# Fitting a nanobody to a Pyrobaculum nucleotidyltransferase domain protein

The surface this nanobody covers on a Pyrobaculum nucleotidyltransferase domain protein combines a cluster of acidic side chains, hydrophobic stretches of strand and helix, and the tail of the target chain. Nothing here is measured in a lab: the structures are computed, and each effect is judged by how a prediction rates the interface.

Target: MECREVVPGVLKLMECLKGRLGNFSALLTGSWARGESRGALSDVDVLIFAKPDPKAELCCWGLPYECDLIFVEPEKTRRLLEAGFIALLEGLWHGIWICRDEAASAVESAWRSFLAEHEVVRKGDYWVIRKRGRQPYNLAPG

Starting nanobody: QVQLVESGGGLVQAGGSLRLSCAASGSISFIFKMGWYRQAPGKQRELVAAITNYGFIIYADSVKGRFTLSRDNAKNTVYLQMNSLKPEDTAVYYCNVRMSRRYWGQGTQVTVSS

Structure prediction before any mutation:
């Protein structure tokens, strides 16, 4: 598992998570991924590609920022994208890998496959998505 | 799109109790986290308590044993039972709901007099 400090202090979070999860892939998303987070109560949003751990949020405790952890089992990536899981869509669109294990390549492959089968357009705060031969649909933060 | 309705704040003497509630309505999708933050004048907003859909409840150390968070999934409502209140608990309490975005309530004032 190879990790980078894309946000100050994030490797401390990854080390705590490694103790609970073993190896995993983690994707920085949200305002930090867009380069917009400069304020005191900025949240760090992390997509974790692993089986959910109910106590993983304890790893956010004591960090200099608030953090939110969203779990996606790697093998469910394509299904969740097709179901319109917008947090995953946005993470794969804007996100920056913090840590990579073998799941990251599978997740990226599922993402490329999704993009090959769908026309995806960002319209400000929402997304317009069309699978080939189907009516387009919108995804908005909910 | 999503509305958060907070209630239950007010003025109470030290040692007293209050129960906050927050109901989410509107375009509700999958909720990952619901909880309460608070902000005292001149301080940064801090987490008080939160419940995740991963089956865990998180409390700030300053409120453990005194505050209890619970959720009614059928009503998309989270409750904060605040017991043994101290003047240090005086703050505006904000409901927070995480779906694909974070939603914040308007805040409810809690004032604990000595």
């Amino acid at each position: 598992m190879e990790c980078r400090e894309v946000v100050p202090g994030v490797l401390k979070l990854m080390e705590c998570l490694k103790g609970r999860l073993g190896n995993f892939s983690a994707l920085l998303t949200g305002s930090w991924a867009r380069g917009e987070s400069r304020g005191a109560l900025s949240d760090v949003d992390v997509l974790i590609f692993a089986k959910p751990d109910p106590k993983a949020e304890l790893c956010c405790w004591g960090l200099p920022y608030e953090c939110d952890l969203i779990f996606v089992e790697p093998e469910k990536t394509r299904r969740l994208l097709e179901a319109g899981f917008i947090a995953l869509l946005e993470g794969l669109w804007h996100g920056i890998w913090i840590c990579r294990d073998e799941a990251a390549s599978a997740v990226e492959s599922a993402w490329r496959s999704f993009l090959a089968e769908h026309e995806v357009v960002r319209k400000g705060d929402y997304w317009v998505i069309r699978k080939r031969g189907r009516q387009p649909y919108n995804l908005a933060p909910g | 799109q999503v509305q958060l309705v907070e209630s239950g704040g007010g003025l109470v003497q030290a040692g007293g109790s209050l129960r906050l509630s927050c109901a989410a309505s509107g375009s509700i999708s999958f909720i990952f986290k619901m909880g309460w933050y608070r902000q005292a004048p001149g301080k940064q907003r801090e987490l008080v308590a939160a419940i995740t859909n991963y089956g865990f409840i998180i409390y700030a150390d300053s409120v453990k044993g005194r505050f209890t968070l619970s959720r009614d999934n059928a009503k998309n409502t989270v409750y904060l039972q605040m017991n043994s209140l101290k003047p240090e608990d005086t703050a505006v309490y904000y409901c927070n709901v995480r779906m694909s975005r974070r939603y914040w309530g308007q805040g409810t004032q809690v004032t604990v007099s000595s």

Residues are numbered sequentially along each chain, not by an antibody scheme. All mutations are in the binder, and each variant is compared with its parent, the best design so far.

## 1. What do Phe56Tyr and Met99Lys do together?

Result: The pair is expected to help, and becomes the parent. In CDR2, Tyr56 keeps phenylalanine's packing on target Pro54 and Lys55 and adds Leu58. In CDR3, Lys99 lies against target Gly142, as methionine did. Binder Ser100 also gains a hydrogen bond to target Glu90. Neither mutation can be credited alone.

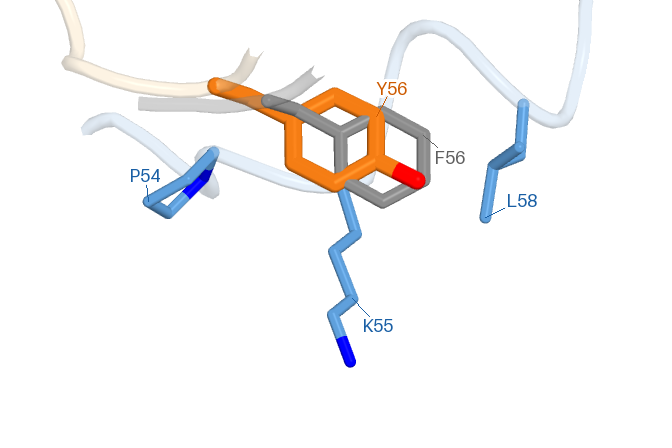
Phe56Tyr beside target Pro54, Lys55 and Leu58, with the old side chain gray, the new one orange and target residues blue. The close-ups each come from a single predicted structure, whose polar contacts are dashed; the description keeps to bonds found in a majority of the models.

## 2. How does Arg101Leu fare in CDR3?

Result: It is expected to hurt. Leucine still touches target Pro141 and Gly142 but cannot form arginine's salt bridge with Glu90. That loss seems to outweigh removing a positive charge near target Arg34 and Arg122.

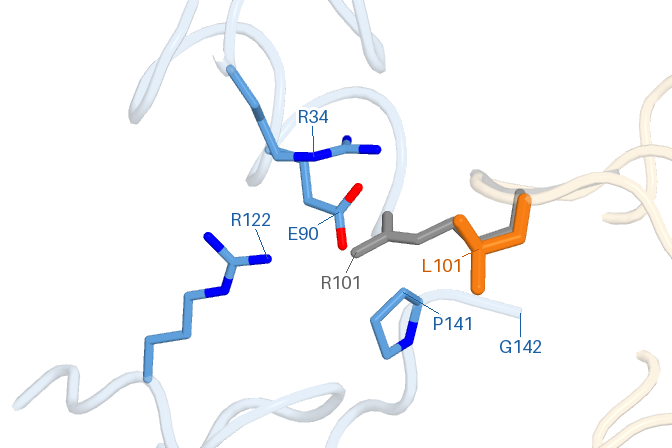
Arg101Leu with target Arg34, Glu90, Arg122, Pro141 and Gly142.

## 3. What follows from Tyr56Ser with Ser100Phe?

Result: These mutations are expected to hurt badly, and the model cannot place the binder reliably. One removes the ring lying on target Pro54, Lys55 and Leu58. The other puts a ring where serine fits against target Ile86, Ala87 and Gly142. Either could be responsible.

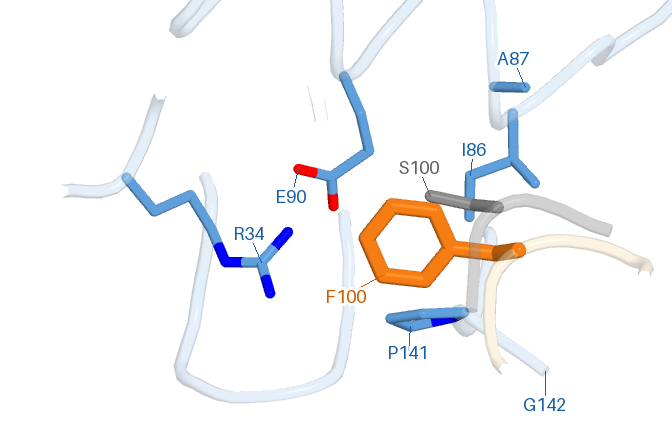
Ser100Phe with target Arg34, Ile86, Ala87, Glu90, Pro141 and Gly142.

## 4. What about Ser100His with Arg102Asn?

Result: The combination is expected to hurt greatly, leaving the binder's position uncertain. Histidine may crowd serine's site, while neutral asparagine cannot reproduce the CDR3 arginine's salt bridges with target Asp43, Asp45 and Asp68.

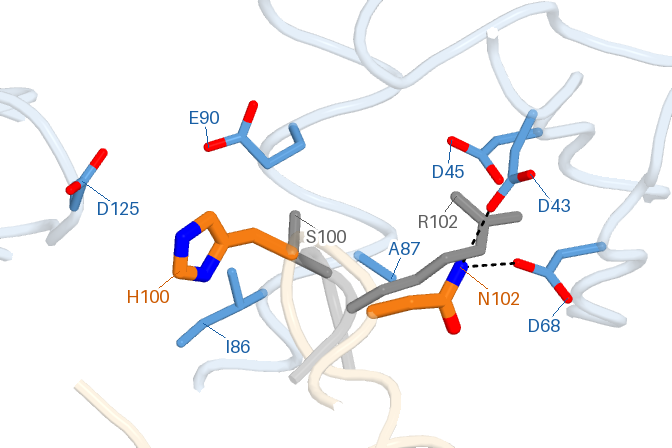
Ser100His and Arg102Asn with target Asp43, Asp45, Asp68, Ile86, Ala87 and Glu90.

## 5. And Ser100His with Thr52Tyr?

Result: This too is expected to hurt severely, with no dependable binding arrangement. Tyrosine enlarges a CDR2 residue that touches target Glu57. Suspicion falls on bulk at binder position 100, though these variants do not isolate it.

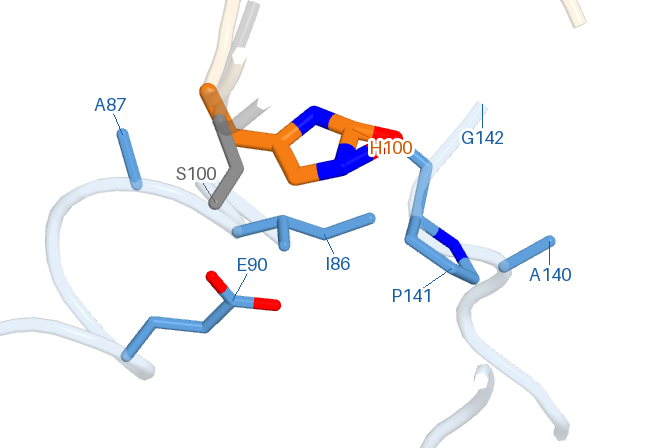
Ser100His with target Ile86, Ala87, Glu90, Pro141 and Gly142.

## 6. How does CDR1 respond to Phe30Met and Phe32Arg?

Result: The changes are expected to hurt heavily, and no convincing complex emerges. In the parent, Phe30 covers target Ala83, Gly84 and Phe85, and Phe32 rests on Ile70. Flexible methionine and charged arginine may cover these nonpolar surfaces less well than flat rings.

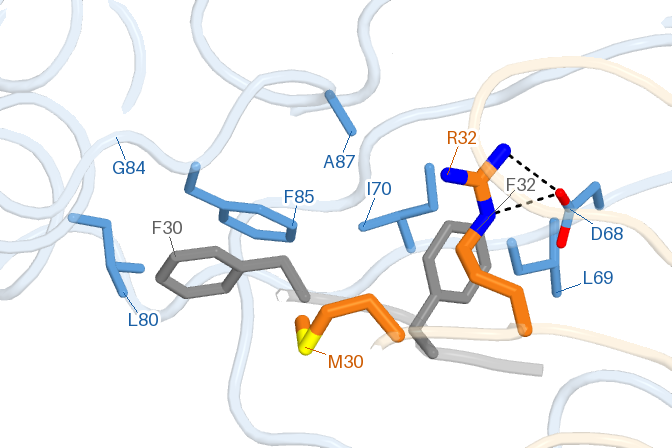
Phe30Met and Phe32Arg with target Asp68, Leu69, Ile70, Leu80, Gly84 and Phe85.

## 7. What does Ser100Ala do?

Result: It is expected to make little difference, so the parent stays. Alanine keeps contact with target Ile86 and Ala87 but loses Gly142 and the hydrogen bond to Glu90. That bond therefore appears dispensable when the side chain stays small.

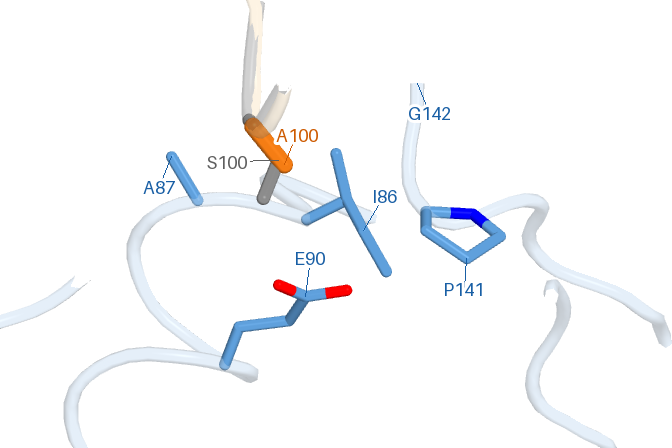
Ser100Ala with target Ile86, Ala87, Glu90, Pro141 and Gly142.

## 8. What comes of Asn53Gln with Arg98Lys?

Result: Together they are expected to help, and both are carried forward. In CDR3, Lys98 keeps arginine's salt bridges to target Asp45 and Asp68 and adds Asp43, while binder Arg102 gains one to target Glu66. Position 53 in CDR2 makes no lasting contact before or after. A better fit to the acidic cluster is plausible, but lysine is not tested alone.

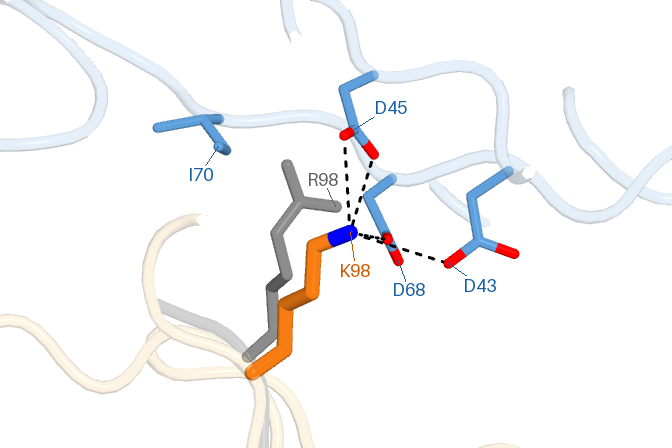
Arg98Lys with target Asp43, Asp45, Asp68 and Ile70.

## 9. How do Tyr54Glu and Ile58Met affect CDR2?

Result: They are expected to hurt. Glu54 still touches target Pro52 and Pro54 but loses tyrosine's packing on Phe71 and its hydrogen bond to that residue's backbone. Met58 touches target Glu57 as isoleucine did, making the missing tyrosine the likelier cause.

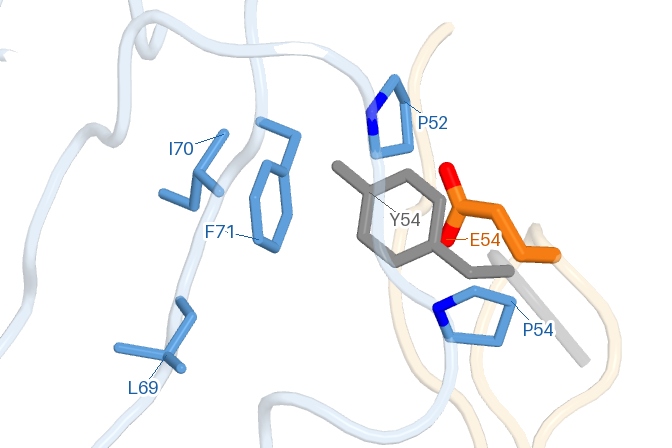
Tyr54Glu with target Pro52, Pro54, Leu69, Ile70 and Phe71.

## 10. What happens when Phe30Gly accompanies Arg101Leu?

Result: This variant is expected to hurt sharply, and its placement is unresolved. Glycine removes the ring covering target Leu80, Ala83, Gly84 and Phe85. Arg101 in this parent forms a backbone hydrogen bond with target Gly142. Leucine alone cost less in an earlier parent, suggesting that losing the ring adds damage.

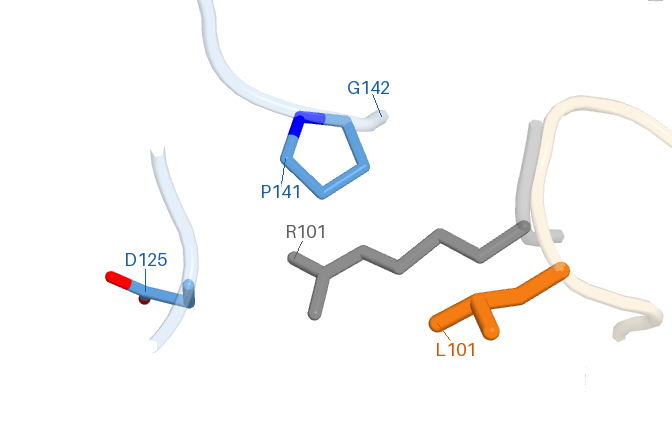
Arg101Leu with target Asp125, Pro141 and Gly142.

## 11. What is the effect of Ser100Ile?

Result: On its own, it is expected to hurt a great deal. Isoleucine still touches target Ala87 and Gly142 and gains a backbone hydrogen bond to the latter, but loses the bond to Glu90. Elsewhere, binder Tyr37 in the framework loses its hydrogen bond to target Glu66. Since alanine was tolerated without the Glu90 bond, branched bulk probably shifts the binder.

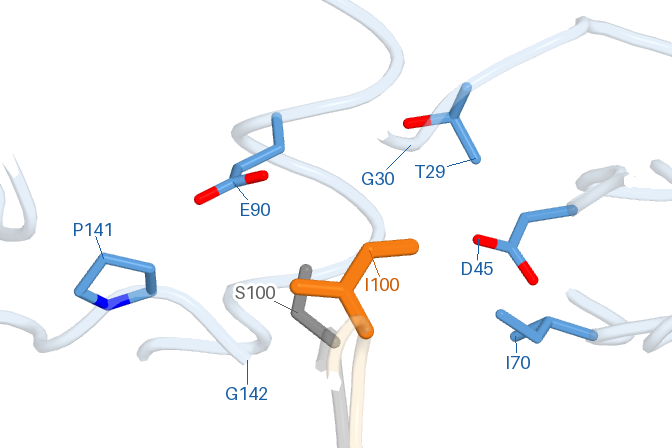
Ser100Ile with target Thr29, Gly30, Asp45, Ile70, Glu90, Pro141 and Gly142.

## 12. How does Tyr56Trp compare?

Result: Tryptophan is expected to hurt. It keeps target Pro54, Lys55 and Leu58 but loses Glu57, as does neighbouring binder Ile58. The larger ring may sit less comfortably along this helix.

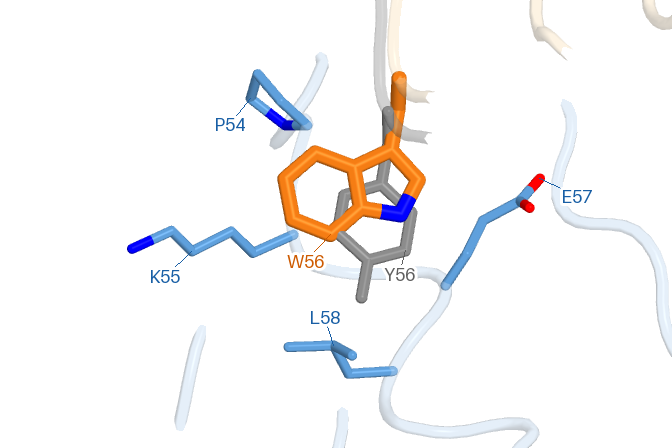
Tyr56Trp with target Pro54, Lys55, Glu57 and Leu58.

## 13. What do Thr52Tyr and Tyr56Glu bring?

Result: The two are expected to hurt substantially. Tyr52 keeps threonine's contact with target Glu57, but Glu56 retains only Pro54, and binder Tyr54 loses its packing on target Phe71. Swapping a ring for an acid near Glu57 may be unfavorable, though added bulk at binder position 52 could contribute.

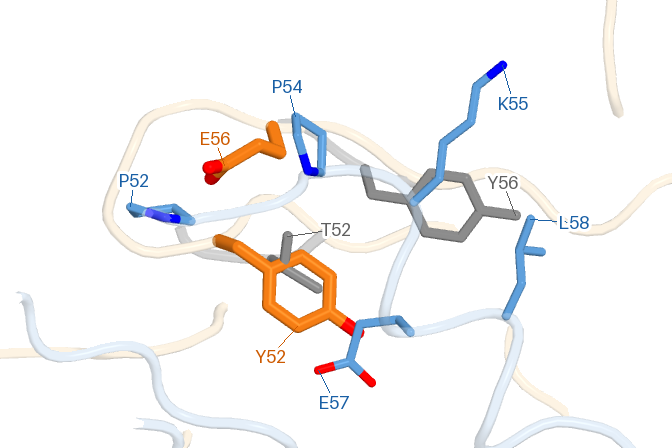
Thr52Tyr and Tyr56Glu with target Pro52, Pro54, Lys55, Glu57 and Leu58.

## 14. Where do Phe30Ser and Tyr56Phe lead?

Result: They are expected to hurt markedly, with no trustworthy model of the complex. Phenylalanine at binder position 56 did give a modelled interface in the starting design. The stronger suspect is therefore Ser30, too small and polar to cover the target patch around Phe85.

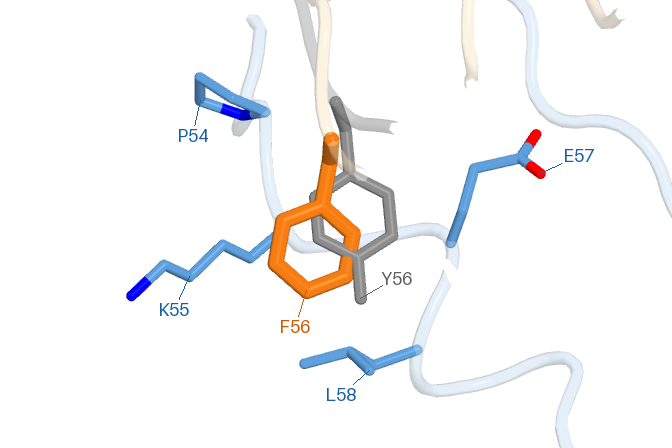
Tyr56Phe with target Pro54, Lys55, Glu57 and Leu58.

## 15. What does Ser100Val do alongside Arg101Leu?

Result: This pairing is expected to hurt badly. Valine touches target Ile86, Ala87, Glu90 and Pro141 but loses serine's hydrogen bond. Leu101 only grazes target Pro141, and the backbone bond to Gly142 disappears. Together, the mutations seem to loosen CDR3's hold on the target's tail.

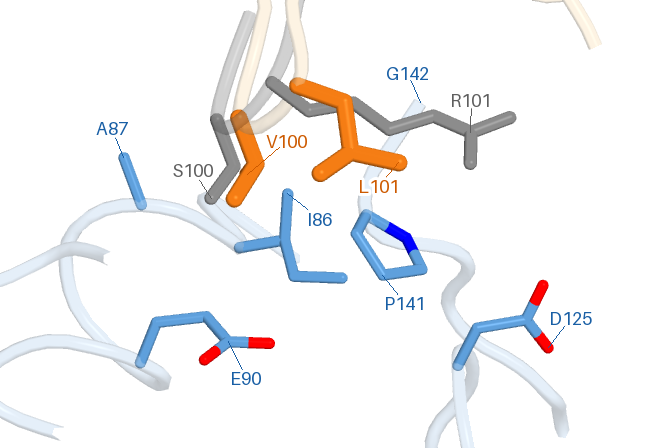
Ser100Val and Arg101Leu with target Ile86, Ala87, Glu90, Asp125, Pro141 and Gly142.

## 16. How does the interface take Phe32Asp?

Result: The mutation is expected to hurt severely. Aspartate still touches target Ile70 but brings a negative charge close to Asp68. Repulsion and reduced hydrophobic cover probably both matter.

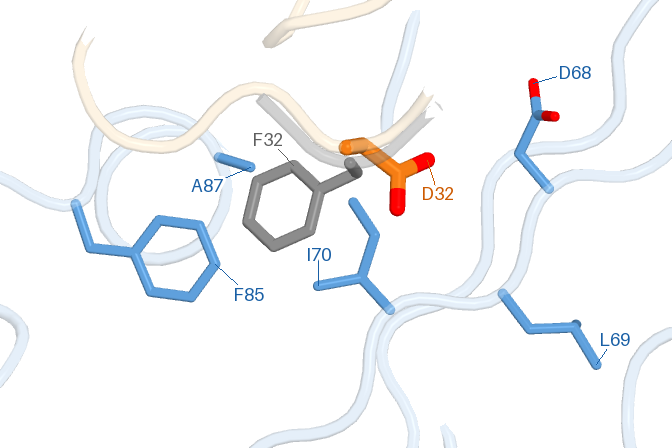
Phe32Asp with target Asp68, Leu69, Ile70, Phe85 and Ala87.

## 17. What does Ile58Arg change?

Result: It is expected to help, and is kept. Isoleucine touched target Glu57, whereas arginine lies against Trp61. Arginine can stack favorably on aromatic rings, which may explain the gain even as binder Tyr56 loses contact with target Pro54 and Lys55.

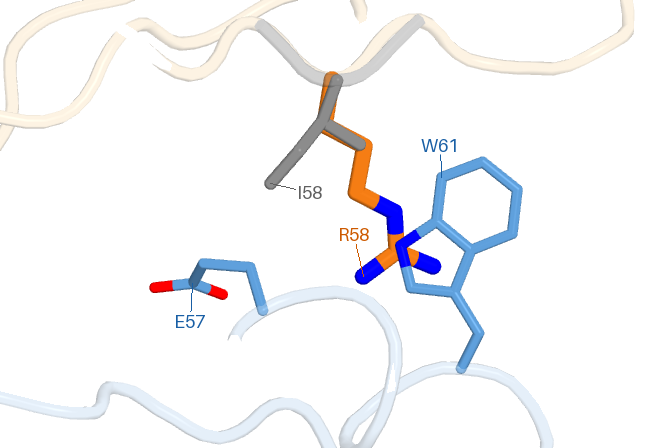
Ile58Arg with target Glu57 and Trp61.

## What this target wants

The best design carries Asn53Gln, Phe56Tyr, Ile58Arg, Arg98Lys and Met99Lys. It is predicted to be far better than the start, though confidence in its interface is only moderate.

Final nanobody: QVQLVESGGGLVQAGGSLRLSCAASGSISFIFKMGWYRQAPGKQRELVAAITQYGYIRYADSVKGRFTLSRDNAKNTVYLQMNSLKPEDTAVYYCNVKKSRRYWGQGTQVTVSS

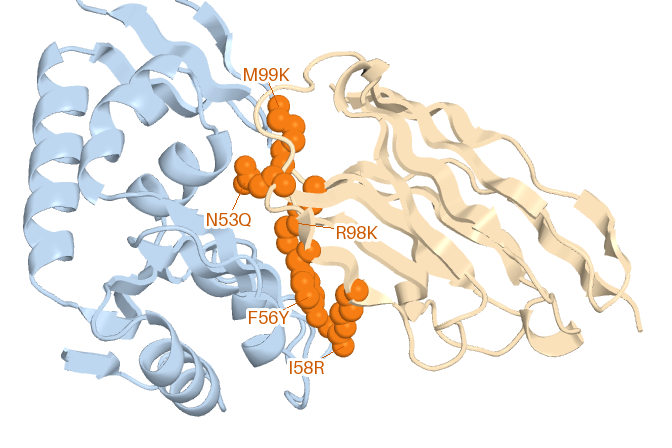
The final complex, with the target pale blue, the binder pale orange and side chains that differ from the start as orange spheres.

The predictions favor positive charge facing the target's acidic cluster, with binder Lys33, Lys98 and Arg102 sharing Asp43, Asp45, Glu66 and Asp68. They also favor aromatic cover: binder Phe30 near target Phe85, Phe32 on Ile70, Tyr54 on Phe71 and Tyr56 on Leu58. Binder Arg58 suits target Trp61.

Beside the target's tail, they favor a small serine or alanine at binder position 100 and arginine over leucine at 101. They disfavor bulky or branched residues at 100, tryptophan at 56, and replacing the interface rings with small or acidic side chains. Support for binder positions 30, 54, 98 and 102 comes from paired mutations, and Lys33 is never varied, so those preferences are less certain.